Interviewer: A cysteine at the head of a helix, one of a Cys-x-x-Cys pair, marks this site on a heavy-metal transporter from Enterococcus. The binder is an antibody Fv.

Target sequence, possibly a single domain: MTSYMQTVSIDGMKCTGCATTVRNTLETNKPLSVEKIDLKKGIVTFKTDSRLSLTLINQLLKDTKYTATKEFN

Starting Fv: VH: QVQLVQSGAEVKKPGSSVKVSCKASGYTFTDFNIHWVRQAPGQGLEWMGIITPYDGDTYYNQRFKGRVTITADESTSTAYMELSSLRSEDTAVYYCAREWGYITPLAYWGQGTLVTVSS VL: DIVMTQTPLSLSVTPGQPASISCRSSQSLQGLHGYKNLHWYLQKPGQSPQLLIYKASNRFSGVPDRFSGSGSGTDFTLKISRVEAEDVGVYYCMQYVGNRVTFGQGTKLEIK

In silico complex, binder last:
Amino acid sequence: MTSYMQTVSIDGMKCTGCATTVRNTLETNKPLSVEKIDLKKGIVTFKTDSRLSLTLINQLLKDTKYTATKEFN
Amino acid sequence: QVQLVQSGAEVKKPGSSVKVSCKASGYTFTDFNIHWVRQAPGQGLEWMGIITPYDGDTYYNQRFKGRVTITADESTSTAYMELSSLRSEDTAVYYCAREWGYITPLAYWGQGTLVTVSS
Amino acid sequence: DIVMTQTPLSLSVTPGQPASISCRSSQSLQGLHGYKNLHWYLQKPGQSPQLLIYKASNRFSGVPDRFSGSGSGTDFTLKISRVEAEDVGVYYCMQYVGNRVTFGQGTKLEIK
Repeated sequence: MTSYMQTVSIDGMKCTGCATTVRNTLETNKPLSVEKIDLKKGIVTFKTDSRLSLTLINQLLKDTKYTATKEFN
Repeated sequence: QVQLVQSGAEVKKPGSSVKVSCKASGYTFTDFNIHWVRQAPGQGLEWMGIITPYDGDTYYNQRFKGRVTITADESTSTAYMELSSLRSEDTAVYYCAREWGYITPLAYWGQGTLVTVSS
Repeated sequence: DIVMTQTPLSLSVTPGQPASISCRSSQSLQGLHGYKNLHWYLQKPGQSPQLLIYKASNRFSGVPDRFSGSGSGTDFTLKISRVEAEDVGVYYCMQYVGNRVTFGQGTKLEIK
């Protein structure tokens, strides 16, 4: 199975509990699985079965205060 | 060591409000989410809501939305749950609980606070 | 909301015998990597709940190895290989997705 790994910056993710909220919100998209969170850099790395745009990532986050601002790769 | 110590038991009349406290120690209070869970006598666990103490952000079980308010005071490392317009059905033990990191659920629980609602 | 259904609701076991508790969710709790947002708690008589198993199969710190969890998708199982007297209480499954938590109804375990 092909999987895609993406790393994005998340504004506002400053605490472990903040990271919990981000992870749980992103993982409502069942193919999405968070692999790693770096709180000092404010970044999340996750895998999916199809690559997600920043627009779609932010749609997943729409009911939170968190915003994906930059994709790395 | 992580500890969550809750305020003592309360007896309340219908129509009033109750505010239960949960004082945290042994960790940086703003780092982890606090949940509130209740249990009516002889019944199962019922999740009420969650707070992120870092910024005060909250999410509630829709069943309680409008009657429950969860807050946190960083200066005292204390979370609060206030339930308004009390009914006899709100008689329960109320627990606070802390997450274990960002990948695991409620690992640390307070001792529980009995709230009895009777006329 | 995701509904969590436990079976049986009550279980009576001879000491030293195995026990098995089932939890079914109304939606899949599994992500791409087999992430399973299903957790198990024990509430002993007169005590606060305690975490036993997280993410379907991982024992929390201090939990005896006679406790094991398994399952995927919508179907999850907690097993106790040899029930001891200290295992009495009510067992709950729990899911935590989308900033919402749902518990199963509970399974009361008793010793015959």

Designer: All structures and binding effects here are computed rather than measured. Binder residues carry HC for the heavy chain or LC for the light, and unprefixed residues are the target's. Numbering is sequential along each chain, with no antibody scheme applied.

Interviewer: How do you rate HC p.Tyr59Ser as a change to binding?

Designer: Harmful, the prediction says. This CDR-H2 tyrosine rests against target Thr21, and with serine no reliable complex emerges. The small side chain probably cannot cover the same surface.

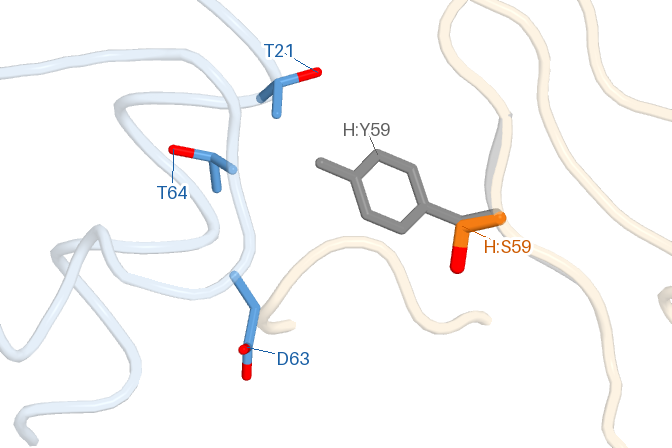
HC p.Tyr59Ser laid onto the earlier design's pose, with the old side chain gray, the new one orange, and target Thr21, Asp63 and Thr64 blue. The close-ups each come from a single predicted structure, whose polar contacts are dashed; the text counts only contacts that most of the models share.

Interviewer: How is binding affected by HC p.Phe32Arg, LC p.Ser28Glu and LC p.Tyr96Gln together?

Designer: Hardly at all, as modelled. HC Arg32 keeps the phenylalanine's contact with Thr16 and adds a hydrogen bond, while LC position 28 only grazes Lys30 either way. LC Gln96 gives up the tyrosine's packing against Thr20 and Asn24. Gains and losses may cancel.

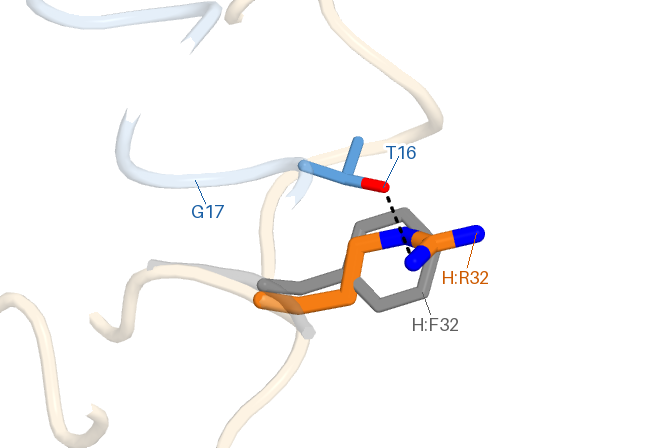
HC p.Phe32Arg beside target Thr16 and Gly17.

Interviewer: Is it true, as a colleague thinks, that LC p.His33Gln binds more poorly than the best design so far?

Designer: No, predicted binding is comparable. The CDR-L1 histidine lies against target Ser33 and Lys47, whereas glutamine just brushes Lys47, so that packing seems to contribute little.

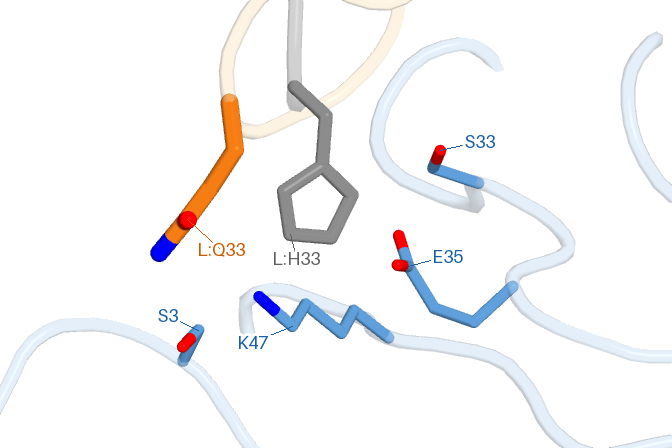
LC p.His33Gln near target Ser33, Glu35 and Lys47.

Interviewer: Does binding survive LC p.Tyr35Phe intact?

Designer: Yes, it is expected to hold. This CDR-L1 ring trades contact with Glu27 for contact with Arg23, which suggests its hydroxyl is dispensable.

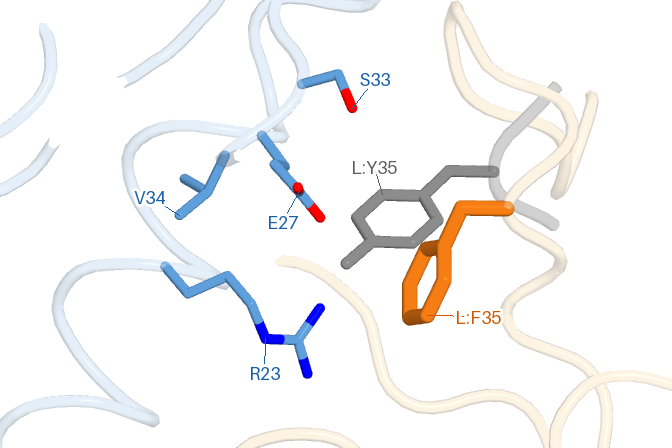
LC p.Tyr35Phe with target Arg23 and Glu27.

Interviewer: Does HC p.Glu99Asp bind more tightly than the best design so far?

Designer: No, less tightly by prediction. The CDR-H3 glutamate touches Thr20 and hydrogen-bonds to it, while the aspartate design has no dependable pose. Aspartate keeps the charge but is one methylene shorter, so reach may matter. The starting design stays.

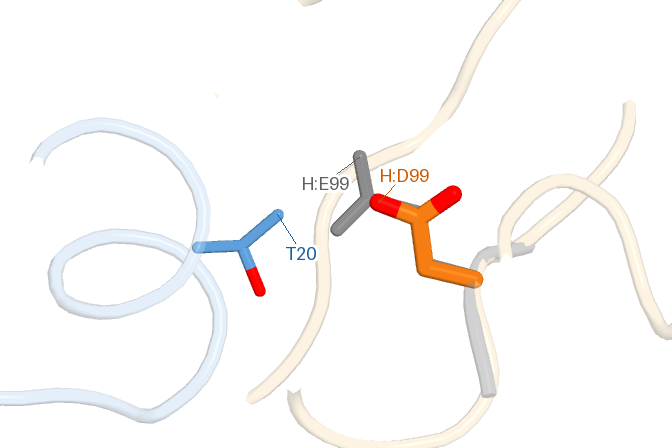
HC p.Glu99Asp and target Thr20.

Interviewer: True or false: HC p.Asp55Met would favor binding.

Designer: True, by a large predicted margin, and it becomes the best design so far. The CDR-H2 aspartate forms a salt bridge with Lys65. Methionine instead settles against Gly12, Lys65 and Tyr66, with a backbone hydrogen bond to Lys65. HC Thr52 now meets Cys18, and both it and HC Asn33 hydrogen-bond to Thr21, although HC Glu99 lets go of Thr20. Covering this patch with a flexible nonpolar chain is probably worth more than a charge pair competing with water.

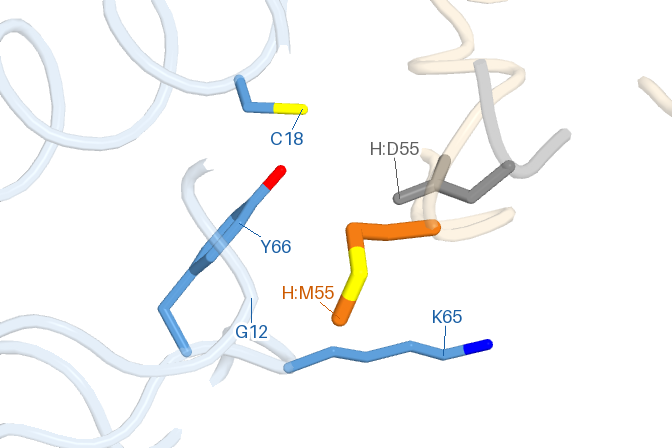
HC p.Asp55Met among target Gly12, Cys18, Lys65 and Tyr66.

Interviewer: With that methionine carried forward, rate HC p.Asp31Glu.

Designer: Beneficial, according to the prediction, so it is kept too. The CDR-H1 aspartate holds Thr16 and Gly17 through backbone-to-backbone hydrogen bonds. Glutamate retains these, lies against Cys15 and Thr16, and bonds further with Thr16. Its extra length plausibly brings the carboxylate to the start of the helix, where exposed amide groups welcome a negative charge.

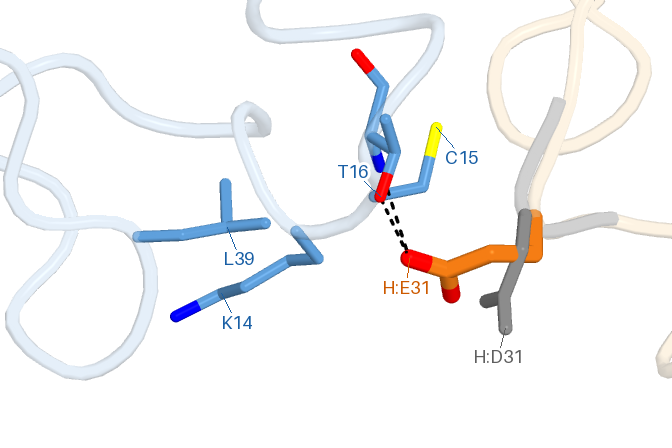
HC p.Asp31Glu beside target Lys14, Cys15 and Thr16.

Interviewer: What does LC p.Gly98Leu do to binding?

Designer: It sharply lowers predicted binding. The CDR-L3 glycine sits lightly against Asn24 and Thr28. Leucine presses on Thr28, but HC Asn33 and LC Asn99 both lose contacts with Thr21. The added bulk may nudge the binder away from the helix.

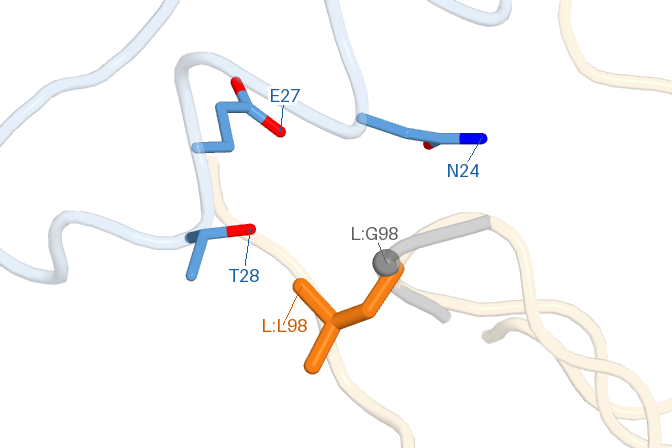
LC p.Gly98Leu near target Asn24, Glu27 and Thr28.

Interviewer: My colleague expects poorer binding from HC p.Thr52Trp, HC p.Gly56Asp and LC p.His33Arg combined. Is that so?

Designer: Yes, far poorer as computed. Beforehand, HC Thr52 contacts Cys18 and Thr21, HC Gly56 skims Lys65, and LC His33 hydrogen-bonds to target Ser33, Glu35 and the Val34 backbone. The new design cannot be placed with confidence. Tryptophan might crowd the helix, but no single replacement can be blamed.

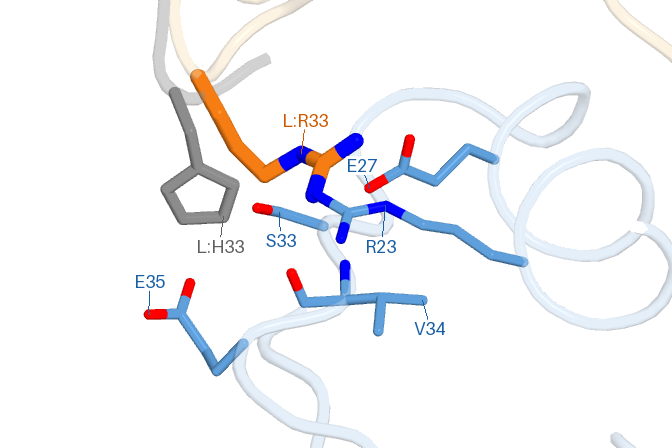
LC p.His33Arg laid onto the earlier design's pose, near target Ser33, Val34 and Glu35.

Interviewer: Does binding come through HC p.Asp57Arg, LC p.Tyr35Gln and LC p.Gly98Leu intact?

Designer: No, it is predicted to weaken greatly. HC Asp57 lies against Lys65 and LC Tyr35 against Arg23, and no trustworthy pose shows what their replacements do. Arginine could repel Lys65, but the leucine is already very costly alone, so the other effects remain unknown.

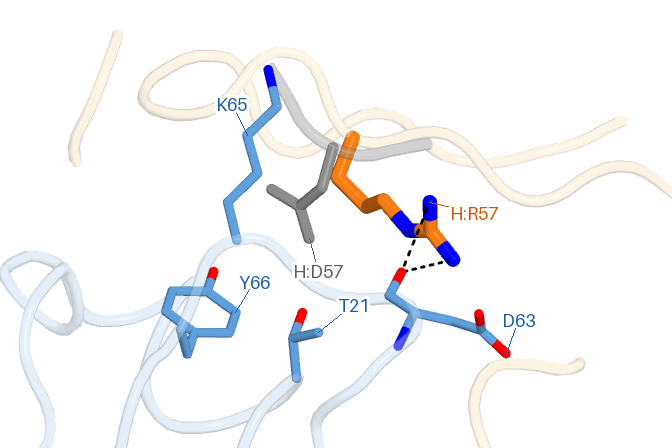
HC p.Asp57Arg with target Asp63, Lys65 and Tyr66.

Interviewer: Does LC p.Leu32Ser give tighter binding than the best design so far?

Designer: No, about as tight in the prediction. Both side chains touch target Ser33 from CDR-L1, and serine adds a hydrogen bond to Glu27. That bond may merely replace one with water.

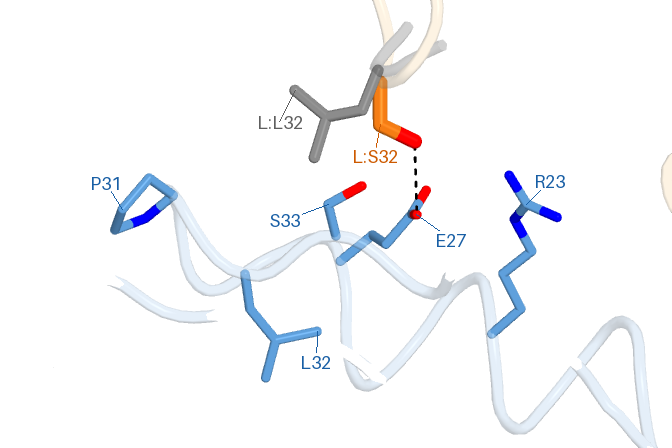
LC p.Leu32Ser near target Glu27, Pro31 and Ser33.

Interviewer: True or false: HC p.Phe32Tyr, HC p.Tyr59Asp and HC p.Tyr102Met together would favor binding.

Designer: False; they are predicted to disfavor it strongly. HC Tyr32 still rests on Thr16, but HC Asp59 loses the ring's hold on Thr21. In CDR-H3, HC Met102 keeps Ala19 and Ile37, exchanges Thr20 for Thr16, and drops the hydrogen bond to Arg23. The loss at HC position 59 echoes the serine design, though its share is uncertain.

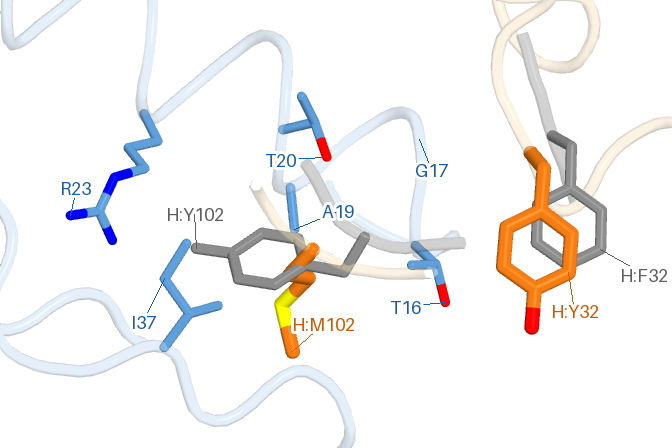
HC p.Tyr102Met and HC p.Phe32Tyr with target Thr16, Ala19, Arg23 and Ile37.

Interviewer: Rate the combination of HC p.Phe32Tyr, HC p.Gly56Ala and HC p.Glu99Met.

Designer: Very harmful, as modelled. HC Tyr32 stays on Thr16, HC Ala56 grazes Lys65 as glycine does, and HC Met99 makes fuller contact with Thr20 than glutamate. Elsewhere, HC Ile103 and LC His33 lose hydrogen bonds while HC Tyr102 gains one. These mixed shifts do not clearly explain so large a drop.

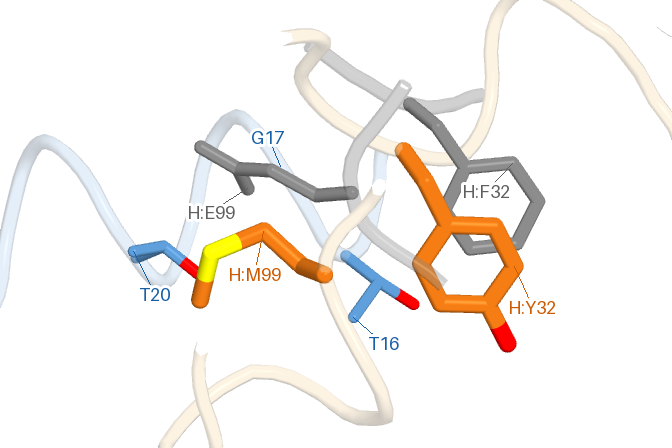
HC p.Phe32Tyr and HC p.Glu99Met near target Thr16, Gly17 and Thr20.

Interviewer: How is binding affected by HC p.Glu31Asp, HC p.Met55Asp and HC p.Tyr102Asp?

Designer: Very negatively, by prediction. HC Asp31 keeps only its backbone bonds, and HC Asp55 abandons Gly12 and Tyr66 for the Lys65 salt bridge. HC Asp102 loses Thr20 and Ile37 but pairs with the charge of Arg23. Undoing two favorable replacements could account for the fall, leaving the third hard to judge.

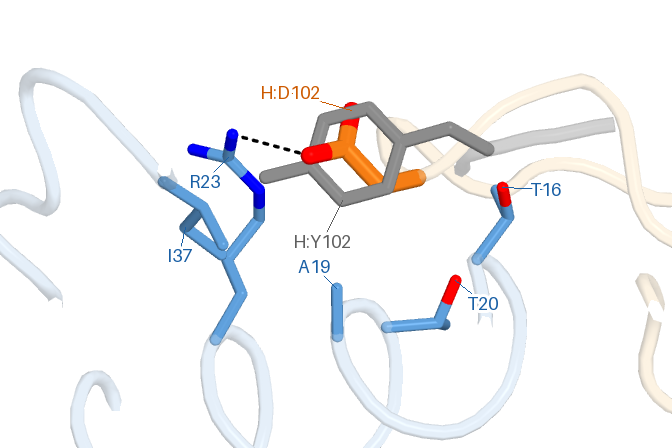
HC p.Tyr102Asp among target Ala19, Thr20, Arg23 and Ile37.

Interviewer: Is it true, as my colleague thinks, that HC p.Thr52Asn, HC p.Gly101Asp and HC p.Tyr102Asp together bind more poorly?

Designer: No, predicted binding is stronger, and all three are carried forward. HC Asn52 hydrogen-bonds to Tyr66 in place of the threonine's contacts with Cys18 and Thr21. HC Asp101, like glycine, scarcely meets Thr16 and Thr20. HC Asp102 leaves Ile37 but stays against Ala19 and Thr20, with a salt bridge and a backbone hydrogen bond to Arg23. HC Glu99 also regains its bond to Thr20. An acid facing Arg23 makes chemical sense, but the credit belongs to the set.

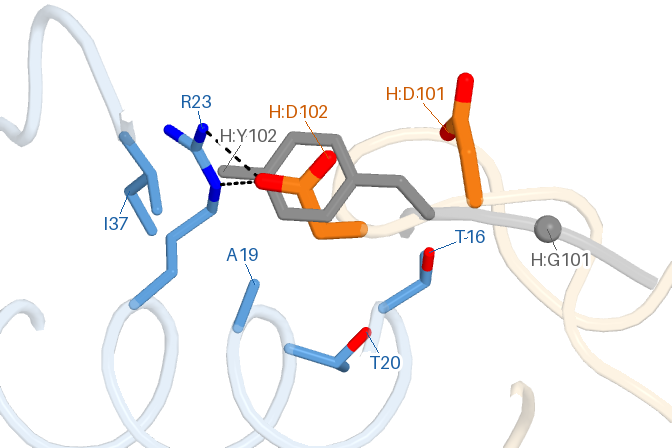
HC p.Tyr102Asp and HC p.Gly101Asp with target Thr16, Ala19, Thr20 and Arg23.

Interviewer: Does binding survive LC p.Asn99His?

Designer: Yes, essentially intact as computed. The CDR-L3 asparagine touches Thr21 and hydrogen-bonds to Thr25, which histidine only brushes. Meanwhile HC Tyr59 trades Thr21 for a bond to the Asp63 backbone, perhaps compensating. The asparagine stays.

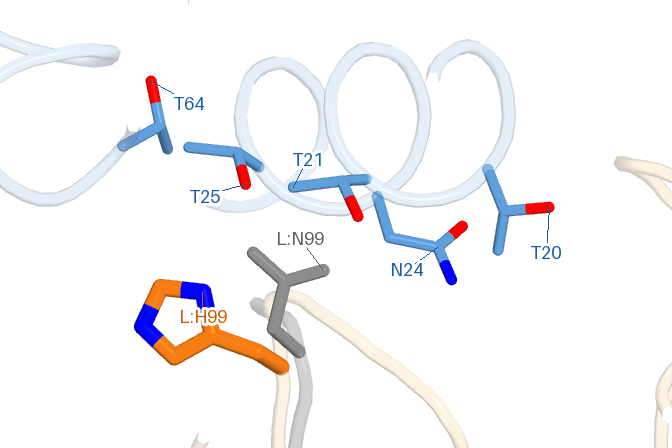
LC p.Asn99His near target Thr21, Asn24 and Thr25.

Interviewer: Does HC p.Asn52Trp bind more tightly than the best design so far?

Designer: No, it is expected to bind much less tightly. Tryptophan leans on Thr21 and forfeits the bond to Tyr66. HC Met55 loses both Tyr66 and its backbone bond to Lys65, and HC Tyr54 leaves Lys14. The large ring seems to dislodge its CDR-H2 neighbors, which also fits the earlier tryptophan design.

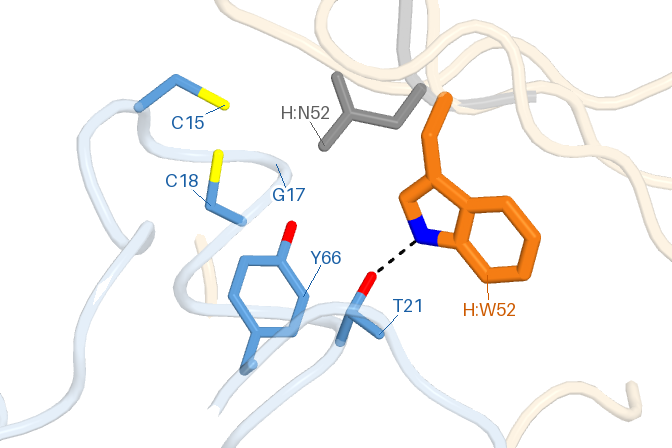
HC p.Asn52Trp among target Cys18, Thr21 and Tyr66.

Interviewer: True or false: LC p.Leu32Thr would favor binding.

Designer: False; predicted binding is about the same. Here leucine touches Ser3, Pro31, Thr48 and Asp49, with backbone bonds to Pro31 and Ser33. Threonine has just a backbone bond with Lys30. The contacts do not explain why that costs so little, but serine is tolerated here too.

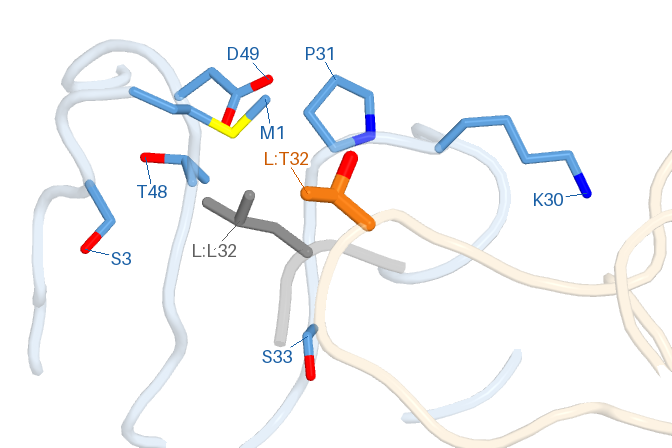
LC p.Leu32Thr near target Lys30, Pro31, Thr48 and Asp49.

Interviewer: Which design is best overall?

Designer: The one combining HC p.Asp31Glu, HC p.Thr52Asn, HC p.Asp55Met, HC p.Gly101Asp and HC p.Tyr102Asp with the unchanged light chain. Its modelled interface is confident, and its predicted binding is far better than the starting design's.

Its sequence: VH: QVQLVQSGAEVKKPGSSVKVSCKASGYTFTEFNIHWVRQAPGQGLEWMGIINPYMGDTYYNQRFKGRVTITADESTSTAYMELSSLRSEDTAVYYCAREWDDITPLAYWGQGTLVTVSS VL: DIVMTQTPLSLSVTPGQPASISCRSSQSLQGLHGYKNLHWYLQKPGQSPQLLIYKASNRFSGVPDRFSGSGSGTDFTLKISRVEAEDVGVYYCMQYVGNRVTFGQGTKLEIK

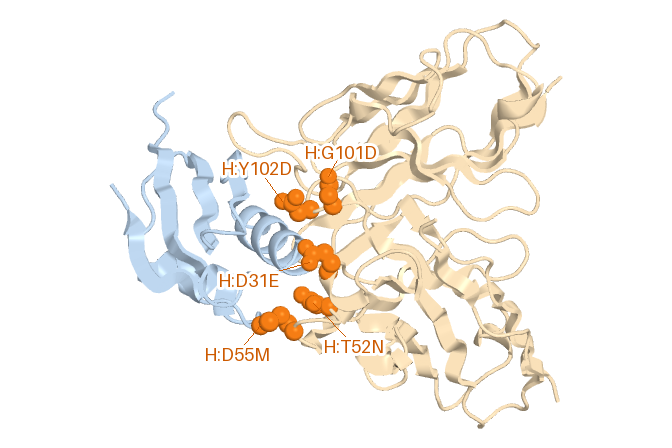
The whole final complex, with the target pale blue, the binder pale orange and side chains that differ from the start as orange spheres.

Interviewer: What does this target want from a binder?

Designer: The predictions favor a grip along the helix from Thr16 to Thr28 and on the loops beside its cysteine end. The clearest preferences are for methionine at HC position 55, offering nonpolar surface to Lys65 and Tyr66, and glutamate at HC position 31, long enough to reach Cys15 and Thr16. They also favor an aromatic ring at HC position 59 against Thr21, and glutamate over aspartate at HC position 99 near Thr20. HC Asn52, HC Asp101 and HC Asp102 are favored as a group, which supplies a hydrogen bond to Tyr66 and a negative charge for Arg23.

They disfavor bulk close to the helix, so HC position 52 is best kept small and polar, and LC position 98 left as glycine. LC positions 32, 33, 35 and 99 each accept modest replacements without predicted gain. Charge pairing needs judging site by site: the best design includes a salt bridge to Arg23, while at Lys65 the predictions prefer methionine's packing to aspartate's charge.